Engineer: How does this starting nanobody sit on its target, the transcriptional regulator MraZ from a Rhodospirillaceae bacterium?

Target: MPVFVGTHINKIDRKGRVSVPALFRASFGEAVTAGAYAMRSISGVKALDVFTPDAFARLAESIENPFAEEHDDVTNAIFGASQHIGIDGEGRVMLPDMFRAYAGITDQVCFIGRGNYFQMWNPEDGVAQQEEAFQRAVANRANIRLSLSGRGEGL

Starting design: QVKLEESGGGSVQAGGSLRLSCAASGHTDGLKIYGWFRQVPGKEREGVARISTAYDVTWYADSVRDRFTISQDNAKNTVYLQMNSLKLEDTAIYYCTLLLVYLGEPFERYRVWGQGTQVTVSS

Here is the predicted structure of the unmutated complex.
């Protein structure tokens, strides 16, 4: 299972080419040649979620509608809004215009590791989000194990 | 702990309308897919409608398509089911449900259920 950690900022050119951080490419392992799947963040923040093929498949299974035979417009729209993005021999990806517009990305991309996937943010929002996350972790240190993202609402 | 609170059920004559509400409380992160399903006592559950709040995309069962509309108010963490042109066969207990998917470590999937609200359609 790949593990994406850390925060990295790289320049993106006017055509939408940006280098994926070397550590993130390393975390893909052999999956790097298969490329990645990118989409508007599934949490609804103004960022892009980027998955390995295996992580993308797990997401698909998780949102399946047990009450629909073949047509679930919700599931289809979530995955229809995703795009396969290849990682070239130089370690770069091409971000489509619509993804850059959604995330407010102009000349730099902030890459944020999220464990088994990563996100792409504009730098201002990405830095602010990480600062806020650190402040929450510090505030909760005495009461909650520091570990799992998104665990606060379940059993 | 996420909780769902349904409201808006009741009795109505055939051809009438009702609007169900489902308000979520508790902090949620990740992908959220709300849905409604219904159950007539003695019969199997039936999915009615789903919505992805992040993508604002909907699904409807064939039996309710074009009569029911699911919608959302993200500021209130609330989804609605507008039920128009109600038929006797729409009589059921309606349940709100929320599917939460976290892609962090660990990858986790939770489904939360409401208590249900009765909808009764009479002739």
């Amino acid at each position: 299972m790949p593990v994406f950690v850390g925060t990295h900022i790289n320049k993106i050119d006017r055509k939408g080419r940006v280098s994926v951080p070397a550590l993130f490419r390393a975390s893909f392992g052999e999956a790097v040649t298969a490329g990645a799947y990118a989409m508007r963040s599934i949490s609804g923040v103004k960022a892009l979620d980027v998955f390995t093929p295996d992580a993308f498949a797990r997401l698909a299974e998780s949102i399946e509608n047990p009450f629909a035979e073949e047509h679930d417009d919700v599931t289809n729209a979530i995955f229809g809004a995703s795009q396969h993005i290849g990682i070239d021999g130089e370690g770069r990806v091409m971000l489509p215009d619509m993804f850059r517009a959604y995330a407010g990305i102009t000349d730099q991309v902030c890459f944020i590791g999220r464990g088994n996937y990563f996100q792409m943010w504009n730098p201002e929002d990405g830095v602010a989000q990480q600062e806020e996350a650190f402040q929450r972790a510090v505030a909760n240190r005495a009461n909650i194990r520091l570990s799992l993202s998104g665990r606060g609402e379940g059993l | 702990q996420v909780k769902l609170e349904e409201s808006g059920g009741g009795s109505v004559q055939a051809g009438g309308s009702l609007r169900l509400s489902c308000a979520a409380s508790g902090h949620t992160d990740g992908l959220k897919i709300y849905g409604w399903f219904r159950q007539v006592p003695g019969k199997e559950r039936e999915g009615v409608a789903r919505i992805s709040t992040a993508y604002d995309v909907t699904w409807y069962a064939d039996s309710v398509r074009d009569r029911f509309t699911i919608s959302q108010d993200n500021a209130k963490n609330t989804v609605y089911l507008q039920m128009n042109s109600l038929k006797l066969e729409d009589t059921a207990i309606y349940y709100c449900t929320l599917l939460l998917v976290y892609l962090g470590e660990p990858f986790e999937r939770y489904r939360v259920w409401g208590q249900g609200t009765q909808v009764t359609v009479s002739s």

Analyst: Numbering runs sequentially along each chain, without an antibody scheme. CDR1's L31 and I33 meet the target's hydrophobic I42, I63 and V74. CDR2 lies along the target helix bearing A77 and I78, while CDR3 reaches the target's F51, L59 and N116. All structures and outcomes here are computed predictions, not measurements.

Engineer: Say whether L to F at position 99 with E to F at position 105, both in CDR3, raises binding.

Analyst: It doesn't; predicted binding falls. L99 only grazes the target's S62 and I63, and E105 its M1 and N116. The variant has no reliable placement, and losing such faint contacts doesn't explain why.

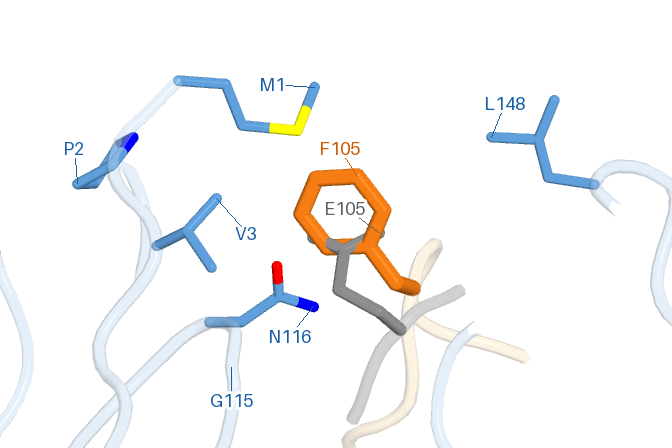
E to F at position 105 near the target's M1, V3 and N116, with the old side chain gray, the new orange and target residues blue. Dashes in these pictures mark polar contacts in a single prediction; the discussion ignores those that don't recur across predictions.

Engineer: Real talk, is L to R at position 31 with E to D at position 108 bad news for binding?

Analyst: Yes, predicted binding suffers. L31 rests against the target's I42 and I63, while CDR3's E108 hardly reaches its tail. A charge may suit that greasy patch poorly, but the new pose is uncertain and neither mutation is isolated.

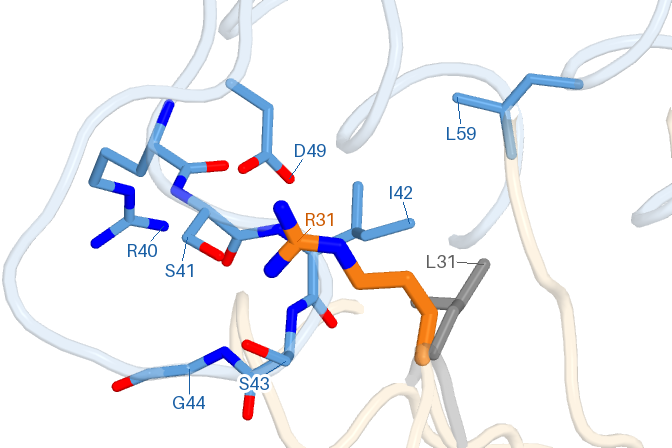
L to R at position 31, overlaid on the earlier pose, near the target's I42, D49 and L59.

Engineer: Do Y to K at position 55 and V to I at position 57 leave affinity intact?

Analyst: No, predicted affinity drops, with no dependable pose. In CDR2, Y55 hydrogen-bonds to the target's R40 backbone and covers its I78 and A81; V57 meets its D73 and A77. Losing the ring seems the more disruptive change.

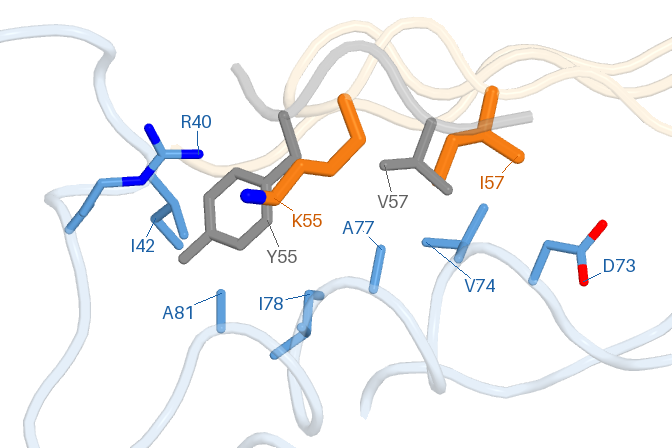
Y to K at position 55 and V to I at position 57, near the target's R40, A77 and I78.

Engineer: If T to W at position 58 and L to F at position 103 were made, would binding suffer?

Analyst: Yes, it is predicted to. CDR2's T58 is peripheral, but CDR3's L103 nestles among the target's I42, F51 and Y117. Added bulk may crowd the interface, though the variant's placement is too uncertain to tell.

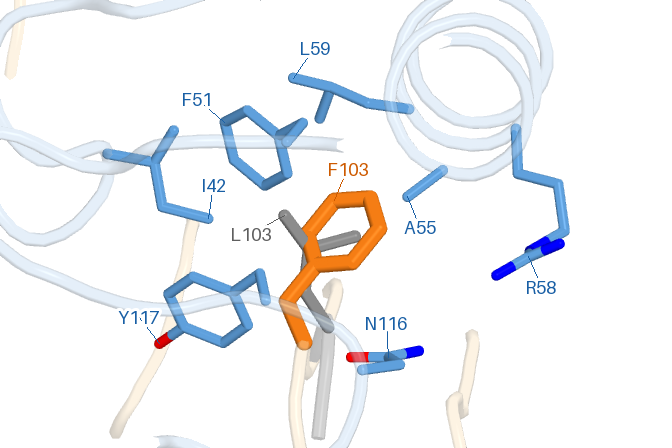
L to F at position 103, near the target's I42, F51 and Y117.

Engineer: I'm curious whether L to F at position 99 with P to D at position 106 holds the target more firmly.

Analyst: Yes, more firmly in the prediction, so this becomes the working design. The pose shifts, and F99 lies against the target's I63, P66 and F67, a hydrophobic loop surface that plausibly suits a ring. CDR3's P106 had no lasting contact, and D106 only skims the target. The contacts point to F99, though it also featured in the first, weaker variant.

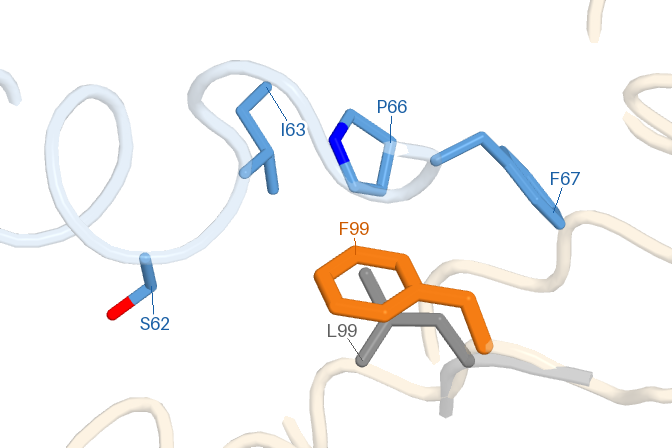
L to F at position 99, near the target's I63, P66 and F67.

Engineer: Say whether G to S at position 104 with F to Q at position 107 raises binding.

Analyst: It doesn't; predicted binding falls sharply, and no clear pose emerges. CDR3's F107 covers the target's F51, A55, R58 and L59, a largely nonpolar surface that glutamine probably covers poorly. Replacing G104, beside the target's N116, could also restrict the loop.

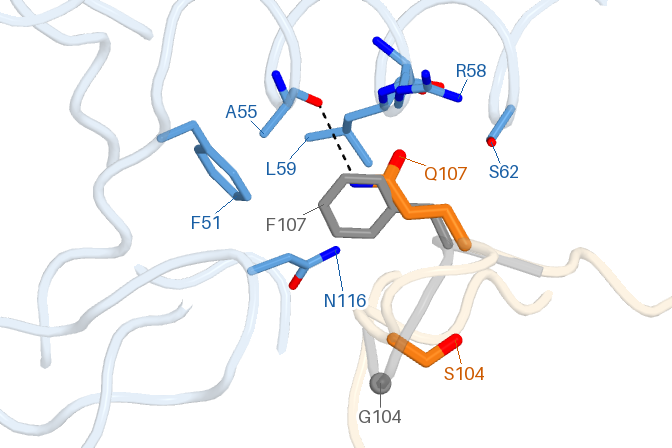
F to Q at position 107 and G to S at position 104, near the target's F51, L59 and N116.

Engineer: Are F to G at position 99 and D to F at position 106 bad news?

Analyst: Yes, predicted binding suffers badly, without a trustworthy pose. Glycine has no side chain to replace the ring against the target's I63, P66 and F67. That is the likelier cause, although swapping the lightly engaged D106 may contribute.

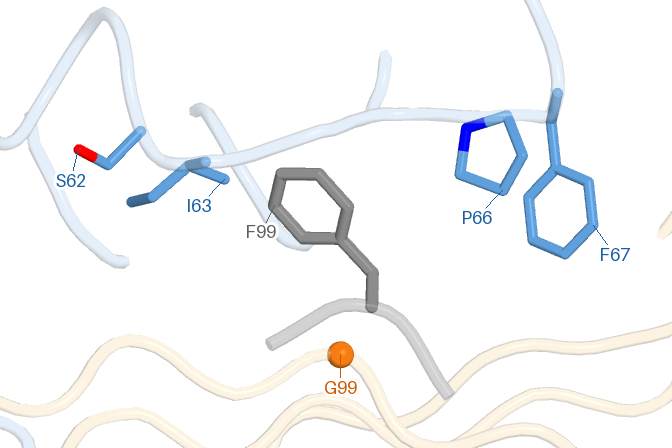
F to G at position 99, near the target's I63, P66 and F67.

Engineer: Do S to L at position 52 and E to F at position 105 leave affinity intact?

Analyst: Predicted affinity actually increases greatly, making this the working design. In a shifted pose, F105 meets the target's V3, V5 and G115, and its backbone hydrogen-bonds to the target's N116, which glutamate merely brushed. In CDR2, S52 sat against the target's V74; L52 lightly touches V74, A77 and I78. Both mutations bring nonpolar groups to nonpolar surface, which may help. F99 and F105 fared worse together in the first variant, so context evidently matters.

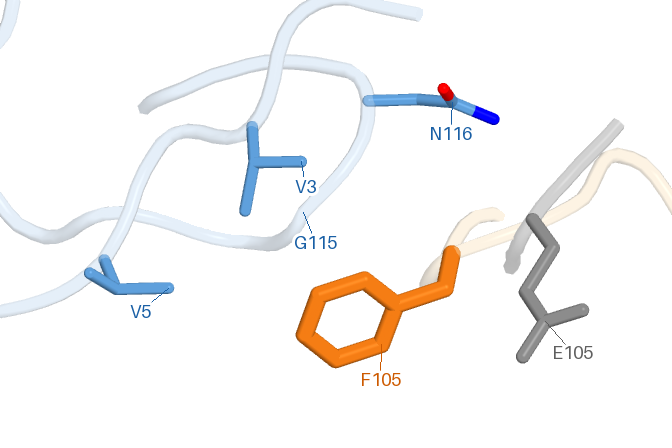
E to F at position 105, near the target's V3, V5, G115 and N116.

Engineer: If F to Y at position 105 and R to G at position 111 were made, would binding suffer?

Analyst: No, predicted binding improves, and both join the working design. Y105 keeps the target's G115 and N116 but leaves V3 and V5. CDR3's G111 gives up arginine's salt bridge to the target's E64. Elsewhere, the binder's R50 gains a salt bridge to the target's D72, and L52 settles against its I78. The benefit may be indirect, since both mutated positions lose contacts.

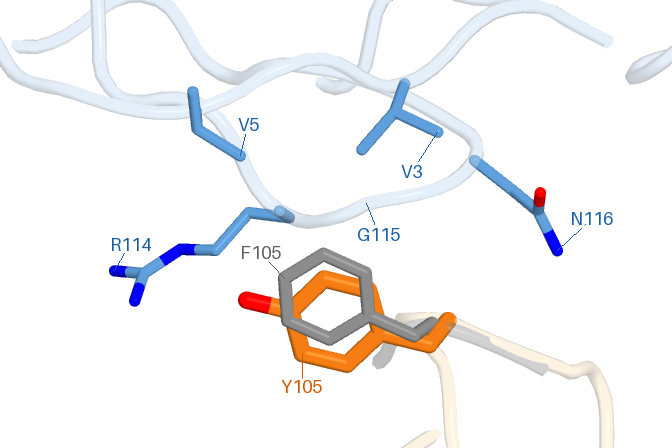
F to Y at position 105, near the target's V3, V5, G115 and N116.

Engineer: Does L to W at position 31 with Y to Q at position 55 hold the target more firmly?

Analyst: No, far less firmly in the prediction. The pose moves as W31 trades the target's I78 for M39, F51, L59 and a hydrogen bond to D49. Q55 loses tyrosine's hold on the target's R40 and neighboring helix. The extra tryptophan contacts apparently don't compensate.

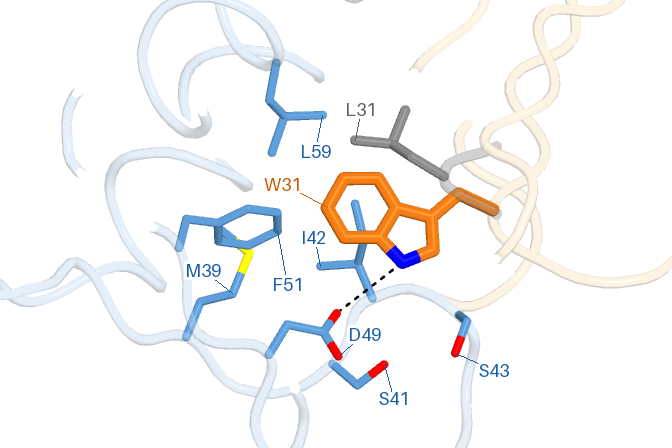
L to W at position 31, near the target's M39, I42, D49 and F51.

Engineer: Say whether L to F at position 31 with L to E at position 103 raises binding.

Analyst: It doesn't; predicted binding drops steeply. Both leucines touched the target's I42, but in the altered pose neither replacement keeps a stable contact, and the binder's Y55 loses its hydrogen bond. Burying glutamate there would probably be costly, and F31 may fit poorly too.

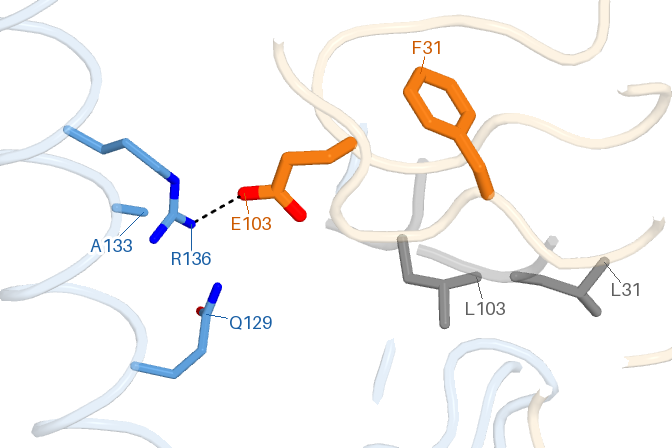
L to E at position 103 and L to F at position 31, with the old binder overlaid on the new pose, near the target's Q129, A133 and R136.

Engineer: Are F to L at position 99 and Y to G at position 105 bad news?

Analyst: Yes, predicted binding suffers. The binder shifts, and L99 meets the target's terminal L155 instead of its loop from I63 to F67. G105 keeps the backbone bond to the target's N116 but loses G115. That bond needs no side chain, so the missing ring contacts are the likelier cost.

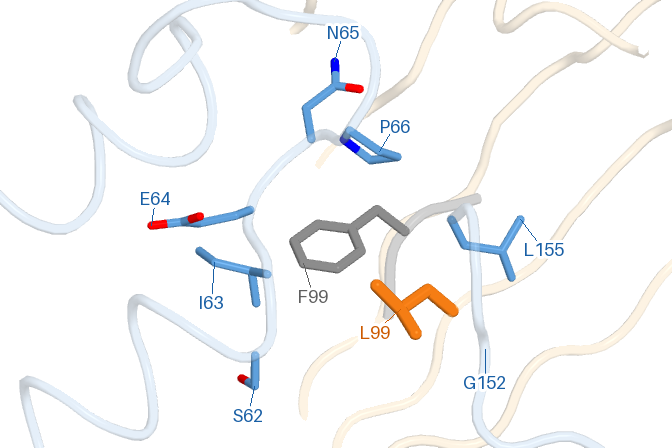
F to L at position 99, near the target's I63, P66 and L155.

Engineer: Do G to V at position 30 and Y to Q at position 110 leave affinity intact?

Analyst: No, predicted affinity drops heavily. CDR1's position 30 only skims the target's S43 either way, and CDR3's position 110 has no persistent contact. The binder's L31 loses the target's I78, perhaps through altered loop shape, but the contacts don't explain so large a fall.

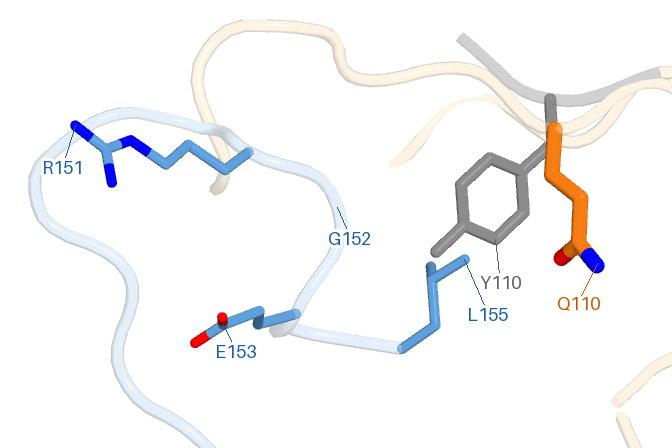
Y to Q at position 110, near the target's R151, E153 and L155.

Engineer: If I to F at position 33 and R to K at position 50 were made, would binding suffer?

Analyst: Yes, it is expected to. F33 meets the target's V74 as isoleucine did. In CDR2, K50 loses arginine's contact with the target's A68 and salt bridge to D72, only brushing E69 and E70. Charge alone seems insufficient; arginine's reach and broad tip may matter.

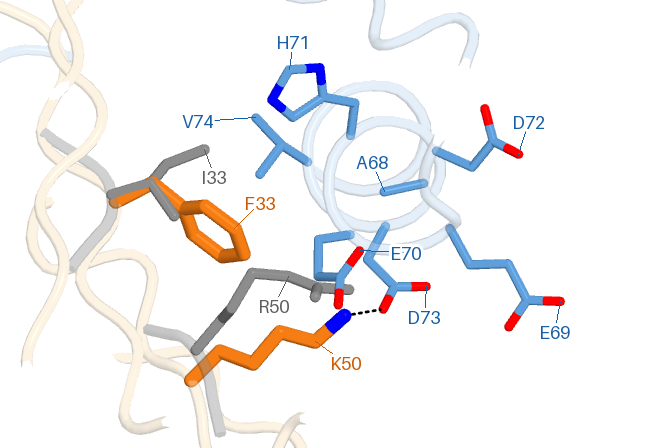
R to K at position 50 and I to F at position 33, near the target's A68, D72 and V74.

Engineer: Does R to W at position 50 with L to Y at position 103 hold the target more firmly?

Analyst: No, much less firmly by prediction. W50 leans on the target's F67, D73 and V74 but cannot form the D72 salt bridge. Y103 retains the target's I42 and Y117 and adds L59. New salt bridges appear elsewhere in CDR3, yet seemingly don't offset the loss.

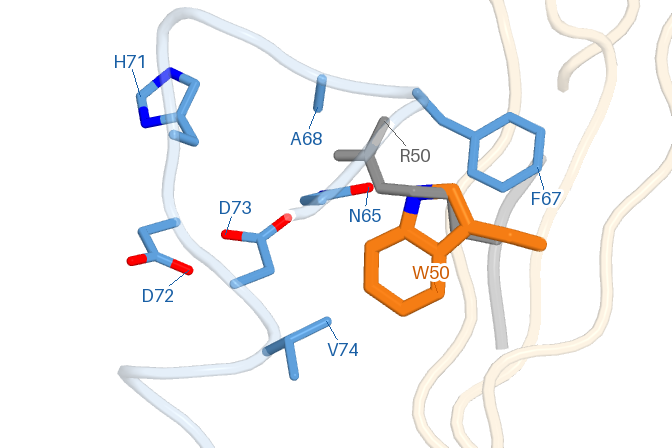
R to W at position 50, near the target's F67, D72 and V74.

Engineer: Say whether Y to H at position 55 with D to E at position 106 raises binding.

Analyst: It doesn't; predicted binding falls a long way. H55 still touches the target's R40 but loses the backbone hydrogen bond and the contacts with A77, I78 and A81. E106 grazes the target's N116 just as aspartate did, which points toward the smaller ring as the cause.

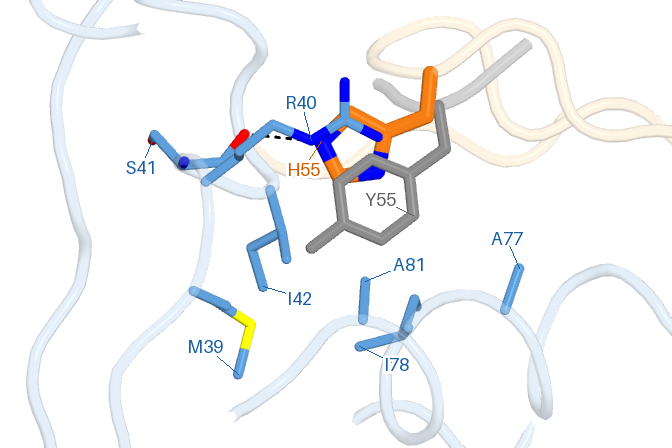
Y to H at position 55, near the target's R40, A77, I78 and A81.

Engineer: Which design comes out best overall?

Analyst: The working design carrying L52, F99, Y105, D106 and G111. Its modelled interface is confident, and its predicted binding is far better than the start's.

Final design: QVKLEESGGGSVQAGGSLRLSCAASGHTDGLKIYGWFRQVPGKEREGVARILTAYDVTWYADSVRDRFTISQDNAKNTVYLQMNSLKLEDTAIYYCTLFLVYLGYDFERYGVWGQGTQVTVSS

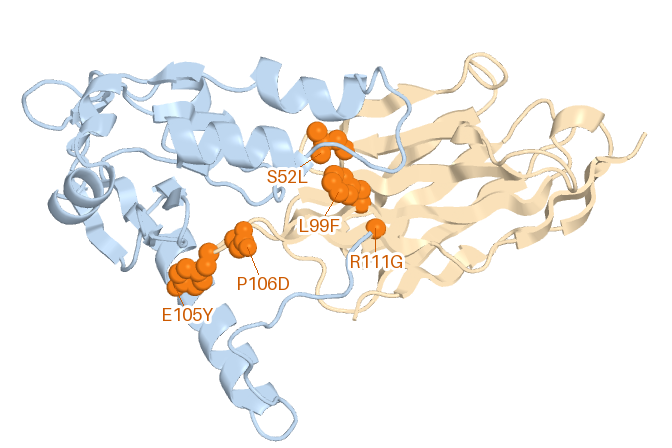
The final complex, with the target pale blue, the binder pale orange and side chains that differ from the start as orange spheres.

Engineer: What does this target want from a binder?

Analyst: The predictions favor broad hydrophobic coverage with a few polar anchors. In CDR3, that means F99 on the target's loop from I63 to F67, F107 on its F51 and L59, and a ring at 105 beside its G115, with backbone bonds to N116. Leucines at binder positions 31, 52 and 103 cover the target's I42 and I78. The binder's Y55 bonds to the target's R40 backbone, and its R50 pairs with the target's D72.

They disfavor charge or extra bulk at binder positions 31 and 103, removing the rings at 99 or 107, and replacing R50 or Y55 even with similar residues. Glycines 30 and 104 also look safer kept. Because every variant pairs mutations, each single-position preference remains an inference.